# Side-chain swaps in a minibinder against an alphaproteobacterial NAD-binding protein

A tryptophan near the C-terminus is the landmark of this site on an NAD-binding protein from Alphaproteobacteria. It lies at one end of a helical surface that runs through aliphatic and polar side chains to a cluster of charges. The binder is a helical miniprotein of 90 residues. Nothing here has been assayed: every structure and every effect on binding is a model's prediction.

Target sequence: MQPILKTFGKTFYTGDKPGLAQTAKLVNNLLAAAALVISSEGMAMGVKAGLDPKTLLDIINVSSGRNSATQDKFPRSVLPGTFDFGFATGLSYKDVRLCLDEAEAMGVPMMMGAIVRQILALTQAKYGANSDFTSIAKLSEEWAGVEIRS

Starting binder: SVAADKAESARLFNEILGRLRRIAREHPENRSGQDEVGTLIFMVNLFYAQEQSGQITAEQAVKILKDILDAVKGLEVQVAADRAAAEARQ

Predicted starting complex, target first:
């Protein structure tokens, strides 16, 4: 049985070894959470400096810093202040935790991934496991004393 | 005040580290809990060092350390639940 991964309506052959499709999903979800964490810090800095958050996102999204958080989550969920992207903090924490556990088992060190897991844990502790995981941006807002809204 | 915020950040720093060391000591078999403890120790030391160097204010440090303390308290609950679940399976 060949492992199959489906994402964005596309099908990818991941290889013959069992579990590779799950590994790809866990890696993708780690990267998406990491993008949200670091983009939240960057957006808070830009807003603290006096930049309009929509203008800053427009600049980033035509530049090398563009990522899924700046292109999708910030415009649709964070800037409107609705925090309703549609993925629970607790689910993201579970996926990132599992990713790190599997990385350790196979001998792949995870430094930034460990921090991302703990930022999700902080978000979960403060806003609840059922909060939208774009609530990660709320930590950066509160720590910097800004609002990333437009 | 700045002096009050510096005193509070030092208090939070010490409380967080004490709680994390206790989790590590009391739950040696909880591998995921040990990994979270180690990462939280790193984070607490990083933010406290940022306050000491002036990269963040004492007020910001207090906000961050309070959020970390809440997560540490959540971890205490989780590792206790993990122990109870493991004992129930014996």
């Amino acid at each position: 049985m060949q492992p199959i991964l489906k994402t964005f309506g596309k099908t990818f052959y991941t290889g013959d070894k069992p579990g590779l499709a799950q590994t790809a999903k866990l890696v993708n979800n780690l990267l998406a959470a990491a993008a949200l964490v670091i983009s939240s810090e960057g957006m808070a800095m830009g807003v603290k400096a006096g930049l309009d958050p929509k203008t800053l996102l427009d600049i980033i999204n035509v530049s090398s810093g563009r990522n899924s958080a700046t292109q999708d989550k910030f415009p649709r969920s964070v800037l409107p202040g609705t925090f309703d992207f549609g993925f629970a903090t607790g689910l993201s924490y579970k996926d990132v935790r599992l990713c790190l556990d599997e990385a350790e088992a196979m001998g792949v060190p995870m430094m930034m991934g460990a921090i991302v897991r703990q930022i999700l844990a902080l978000t979960q502790a403060k806003y609840g496991a059922n909060s939208d995981f774009t609530s990660i941006a709320k930590l950066s807002e509160e720590w910097a004393g800004v609002e990333i809204r437009s | 005040s700045v002096a009050a915020d510096k005193a509070e950040s030092a208090r939070l720093f010490n409380e967080i580290l004490g709680r994390l060391r206790r989790i590590a000591r009391e739950h040696p078999e909880n591998r995921s809990g040990q990994d979270e403890v180690g990462t939280l120790i790193f984070m607490v030391n990083l933010f406290y060092a940022q306050e000491q160097s002036g990269q963040i204010t004492a007020e910001q440090a207090v906000k961050i350390l309070k959020d970390i303390l809440d997560a540490v308290k959540g971890l205490e609950v989780q590792v206790a639940a993990d122990r109870a679940a493991a004992e129930a399976r014996q």

The binder meets the target with its second and third helices. Each candidate makes one swap in the working design, the best so far, and is compared with it.

## Asp35Asn

Asp35, on the binder's second helix, hydrogen-bonds through its backbone to the target's Arg117, while its carboxylate sits close to the target's Asp101 and Glu104. With asparagine here, predicted affinity is higher.

Asn35 keeps the backbone bond and gains a hydrogen bond to Glu104. The amide is nearly the same shape as the acid, but it is neutral and can donate a hydrogen bond, so it probably turns a repulsion into an attraction. The swap joins the working design.

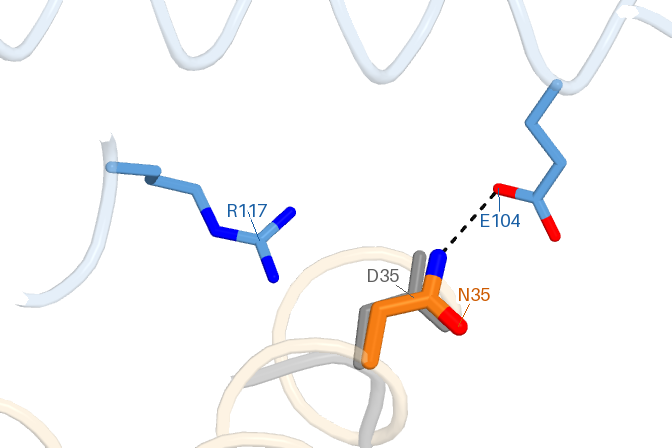
Asp35Asn beside Glu104 and Arg117, with the old side chain in gray, the new one in orange and target residues in blue. Here and below, any dashes link polar atoms that lie close in one sampled model; a bond that most other predictions lack is treated as absent in the text.

## Arg31Asn

One turn earlier, the binder's Arg31 forms a salt bridge with the target's Glu104. Swapping it for asparagine is predicted to weaken binding.

Asn31 only grazes the glutamate. It likely lacks both the reach and the positive charge that suit arginine to this acidic corner, and Arg31 stays.

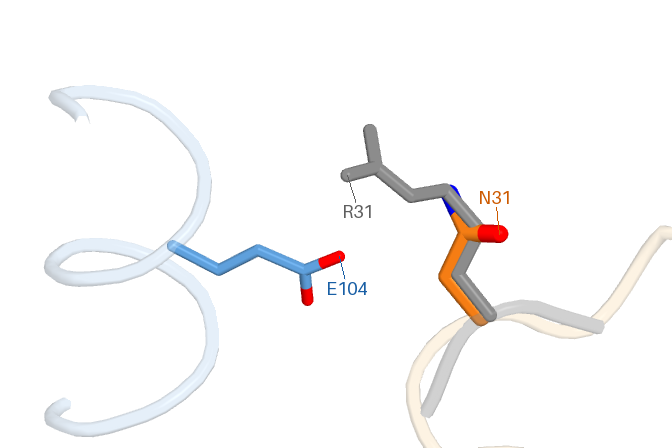
Arg31Asn and the target's Glu104.

## Asn35Gln

This candidate adds a methylene to the binder's Asn35, which bonds to the target's Glu104 and Arg117. Predicted affinity is lower.

Gln35 still hydrogen-bonds to Glu104, but the backbone bond to Arg117 is gone. Fitting in the longer amide may nudge the helix out of position, so length seems to matter along with chemistry. Asparagine is kept.

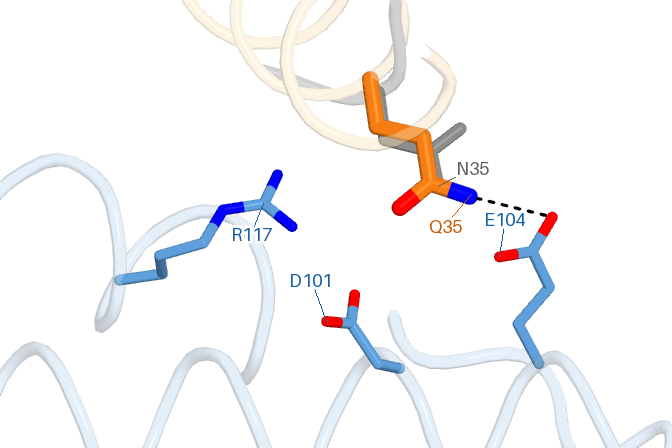
Asn35Gln with the target's Asp101, Glu104 and Arg117.

## Ala71Ser

Ala71, on the binder's third helix, rests against the target's Leu122. Serine leaves predicted affinity essentially unchanged.

Ser71 makes the same contact, and its hydroxyl finds no hydrogen-bonding partner on the target. Either small side chain appears to fit, and the working design keeps alanine.

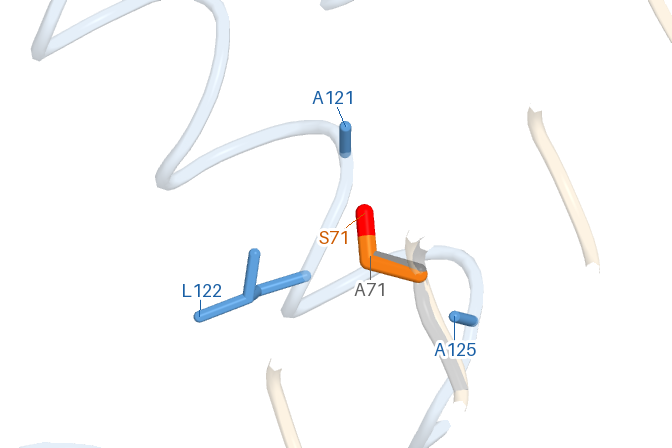
Ala71Ser near the target's Ala121, Leu122 and Ala125.

## Ile64Ala

The binder's Ile64, also on the third helix, packs against the landmark tryptophan, the target's Trp143. Trimming it to alanine is predicted to weaken binding sharply.

Ala64 still touches the indole, but a methyl group offers much less nonpolar surface than isoleucine. The likely cost is looser packing around the ring, so Ile64 remains.

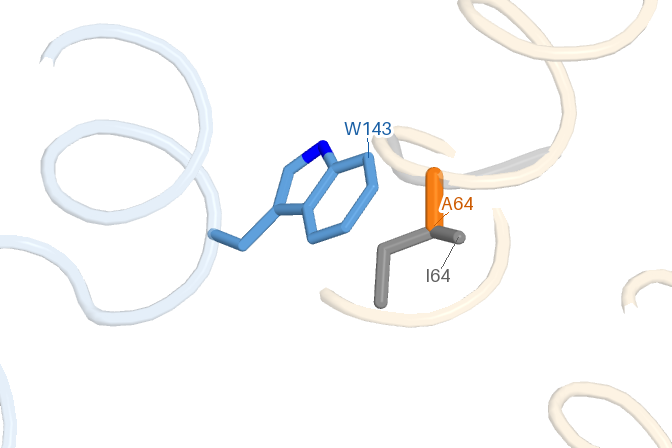
Ile64Ala against the target's Trp143.

## Gln60Arg

A turn before Ile64, the binder's Gln60 hydrogen-bonds to the backbone of the target's Trp143. The arginine candidate has lower predicted affinity.

Arg60 loses that bond and brings its positive charge close to the target's Lys48. Both changes plausibly contribute, and this one swap cannot separate them. Glutamine stays.

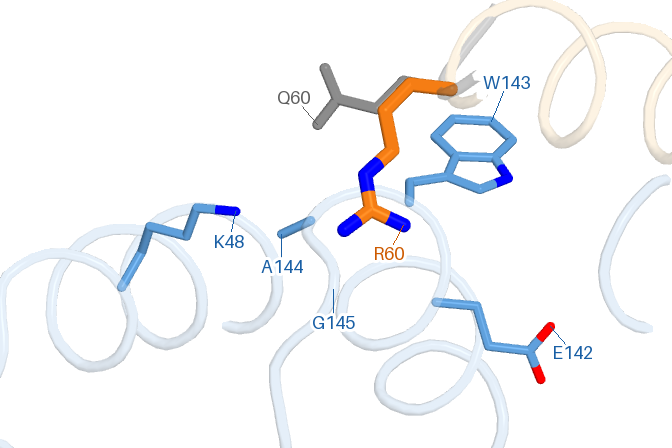
Gln60Arg with the target's Lys48, Glu142, Trp143 and Ala144.

## Met43Glu

Met43, on the binder's second helix, lies against the target's Gln118. When it becomes glutamate, predicted affinity is far lower.

The model no longer places the binder with confidence, so there are no new contacts to read. The target's Ile115, Ile119 and Leu122 are nearby, and a carboxylate among them would probably shed water without finding a compensating charge. Methionine is retained.

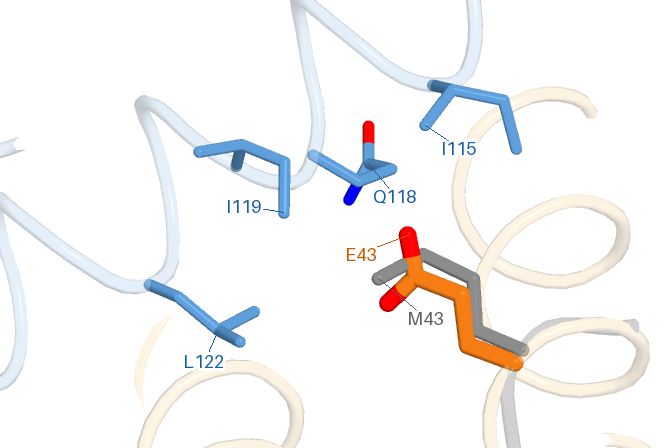
Met43Glu laid onto the earlier design's pose, with the target's Ile115, Gln118, Ile119 and Leu122.

## Phe47Tyr

The binder's Phe47 packs against the target's Trp143 from the second helix. Adding a hydroxyl to make tyrosine is predicted to weaken binding.

Tyr47 still meets the indole, so the contacts do not explain the loss. The hydroxyl may be awkward to accommodate or partly cut off from water, but that is conjecture. Phe47 stays.

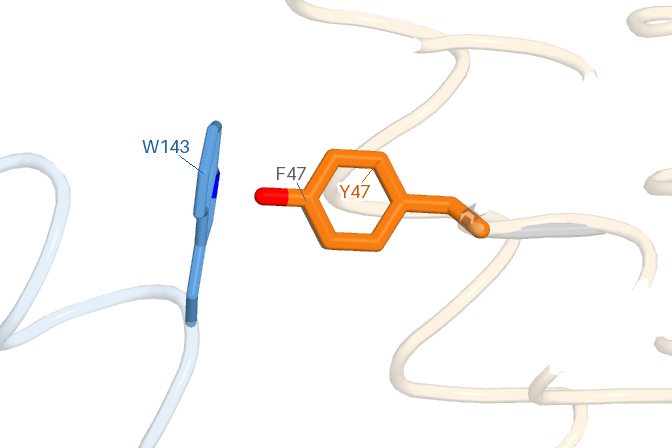
Phe47Tyr beside the target's Trp143.

## Asp82Glu

Asp82, toward the end of the binder's third helix, makes no consistent contact with the target. Lengthening it to glutamate is predicted to strengthen binding.

Glu82 forms a salt bridge with the target's Arg97, presumably because the extra methylene brings the charge within reach. Arg97 also gains a hydrogen bond from the binder's Ser32 and a salt bridge with its Glu36. The benefit may therefore come from a whole network settling around the arginine. Glu82 is carried forward alongside Asn35.

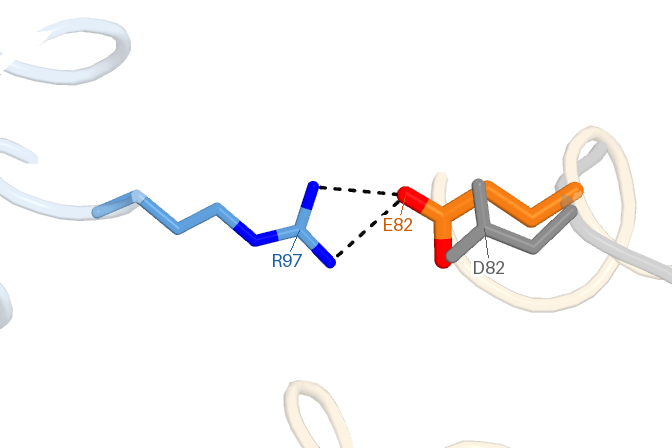
Asp82Glu and the target's Arg97.

## Ile64Trp

This candidate replaces the binder's Ile64, in contact with the target's Trp143, with a tryptophan of its own. Predicted affinity is much lower.

Trp64 does pack against Trp143, but the binder's Gln60 loses its bond to the target backbone, and its Leu40 comes away from the target's Gln118. The bulky ring probably props the surfaces apart. Since alanine also fares badly, the space seems to call for a medium-sized side chain, and isoleucine is kept.

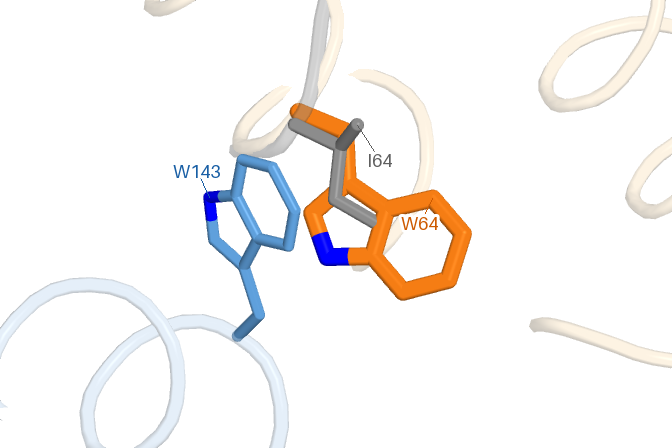
Ile64Trp against the target's Trp143.

## Lys6Arg

Lys6 is on the binder's first helix and has no lasting contact with the target. With arginine, predicted affinity is about the same.

Arg6 finds no partner on the target either, as one might expect of a charge-preserving swap away from the interface. The working design keeps lysine.

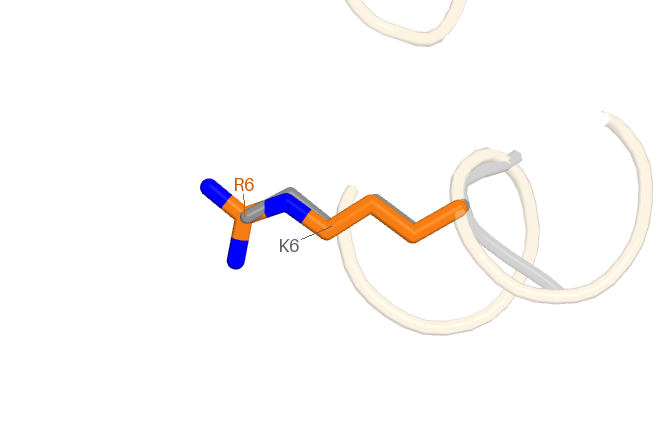
Lys6Arg, with no target residue close enough to draw.

## Asn35Val

Here valine replaces the binder's Asn35, the amide that bonds to the target's Glu104 and, through its backbone, to Arg117. The swap is predicted to weaken binding.

Val35 makes neither bond and only brushes Arg117. The binder's Ser32 also loses its hydrogen bonds to the target's Arg97 and Asp101, and its Glu36 no longer packs against the target's Tyr93. A branched, nonpolar side chain seems to unsettle this whole polar patch. Asparagine stays, apparently the only one of the four residues tried that combines a short reach with a side-chain hydrogen-bond donor.

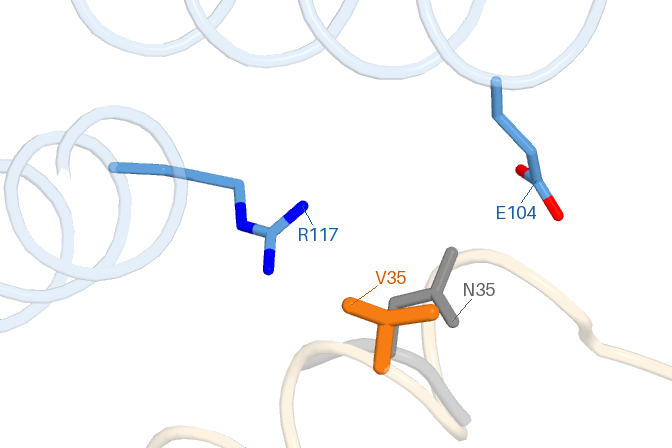
Asn35Val with the target's Glu104 and Arg117.

## Asp67Ala

The binder's Asp67 has mixed surroundings on the target. It packs and forms a salt bridge with Lys126 and hydrogen-bonds to Trp143, yet lies near the like charge of Glu142. With alanine, predicted affinity is lower.

Ala67 trades all of this for a contact with the target's Leu122, and the binder's Phe47 slips off Trp143. The aspartate's polar bonds evidently outweigh any repulsion, and may help hold the indole where Phe47 can meet it. Asp67 remains.

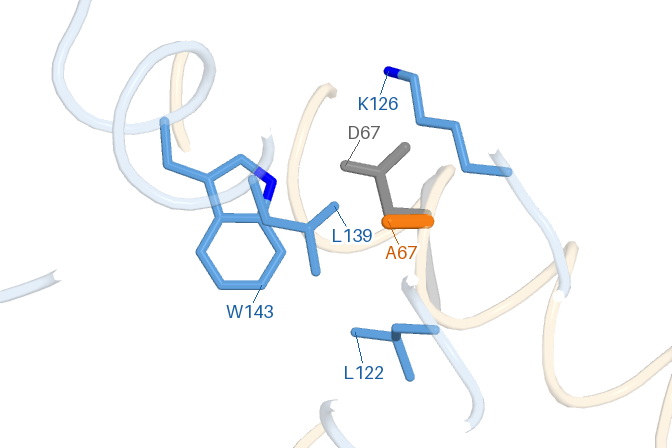
Asp67Ala among the target's Leu122, Lys126, Leu139 and Trp143.

## Ile68Lys

The binder's Ile68 makes only glancing contact with the target's Leu122. Lysine in its place is predicted to weaken binding severely.

No reliable pose emerges for this candidate. The position faces a largely nonpolar stretch of the target, where a charge would likely be costly to bury, and isoleucine may also support the packing of the binder's own helices. Ile68 stays, showing that a light contact need not mark a tolerant position.

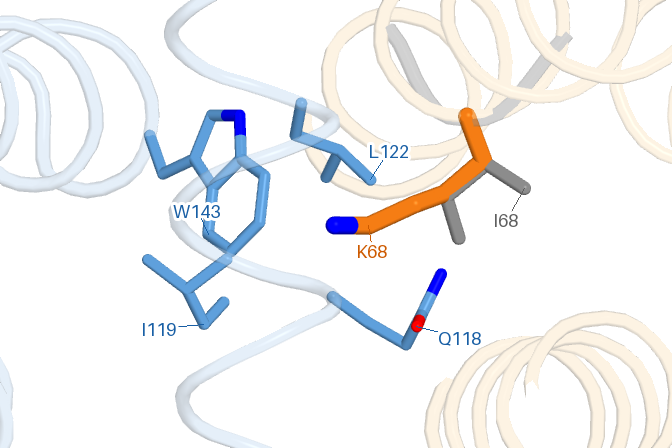
Ile68Lys laid onto the earlier design's pose, with the target's Gln118, Ile119, Leu122 and Trp143.

## Lys63Arg

Lys63, on the binder's third helix, just skims the target's Glu142 and Trp143. Arginine makes no appreciable difference to predicted affinity.

Arg63 is equally loosely engaged and forms no salt bridge with the glutamate. This peripheral position seems to accept either base, and lysine is kept.

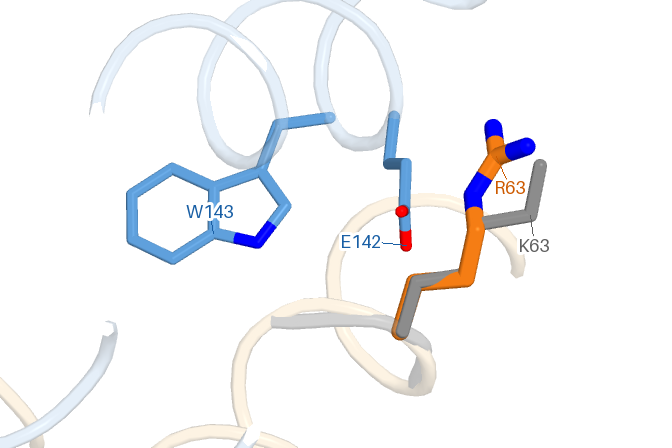
Lys63Arg near the target's Glu142 and Trp143.

## Glu36Trp

The binder's Glu36 packs against the target's Tyr93, Arg117 and Gln118, hydrogen-bonds to Tyr93 and Gln118, and forms a salt bridge with Arg97. For the tryptophan candidate, predicted affinity is far lower.

The model cannot settle on a convincing complex. An indole cannot stand in for the carboxylate's charge or accept its hydrogen bonds, and it is probably too large for the space as well. Glu36 is retained.

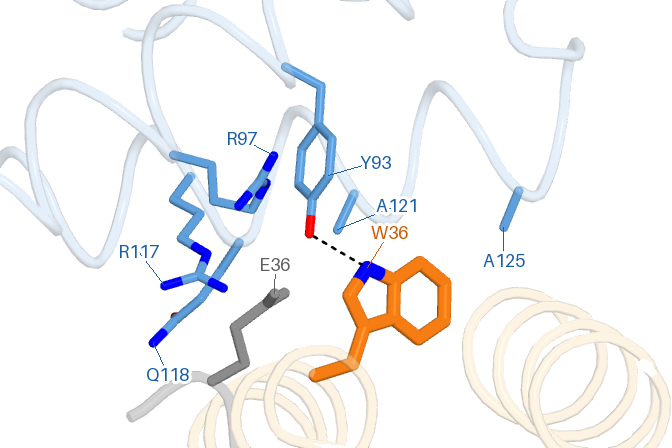
Glu36Trp with the target's Tyr93, Arg97, Arg117 and Gln118.

## Phe42Ile

Phe42, on the binder's second helix, lightly touches the target's Ile115. Predicted affinity holds roughly level when it becomes isoleucine.

Ile42 has no persistent contact with the target, which suggests that the ring's touch contributes little. The working design keeps phenylalanine.

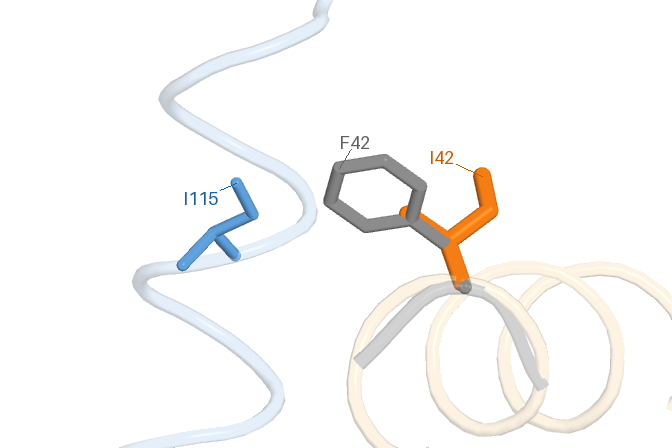
Phe42Ile and the target's Ile115.

## The final design

The best design carries Asp35Asn and Asp82Glu. Its predicted affinity is much higher than that of the starting binder, and its interface is modelled with confidence.

Final binder: SVAADKAESARLFNEILGRLRRIAREHPENRSGQNEVGTLIFMVNLFYAQEQSGQITAEQAVKILKDILDAVKGLEVQVAAERAAAEARQ

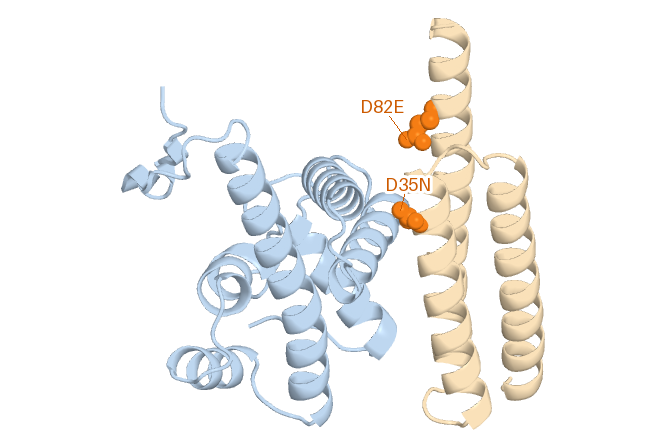
The final complex, with the target in pale blue, the binder in pale orange and the side chains that differ from the start as orange spheres.

## What this target wants from a binder

At the charged end of the site, the predictions favor matching both charge and reach. The target's Glu104 is best served by a long base at binder position 31 and a short neutral amide at 35. Its Arg97 suits glutamates at 36 and 82, with Glu36 also bonding to the target's Tyr93 and Gln118. The binder's Ser32, Thr39, Leu40 and Gln78 add contacts in the final model, though none is tested by a swap.

Toward the target's Leu122 and Trp143, the predictions favor closely fitted nonpolar side chains on the binder: methionine at 43, phenylalanine at 47, and isoleucine at 64 and 68. Polar anchors border them, with Gln60 bonding to the target's backbone and Asp67 to its Lys126 and Trp143. Binder positions 6, 42, 63 and 71 tolerate the mild swaps tried, without predicted gain.

The largest predicted losses come from putting a charge at 43 or 68, making 64 much smaller or larger, or replacing the acid at 36 with a bulky ring. It also seems best to avoid a hydroxyl on the ring at 47, an acid at 35 beside the target's carboxylates, and a base at 60 near its Lys48.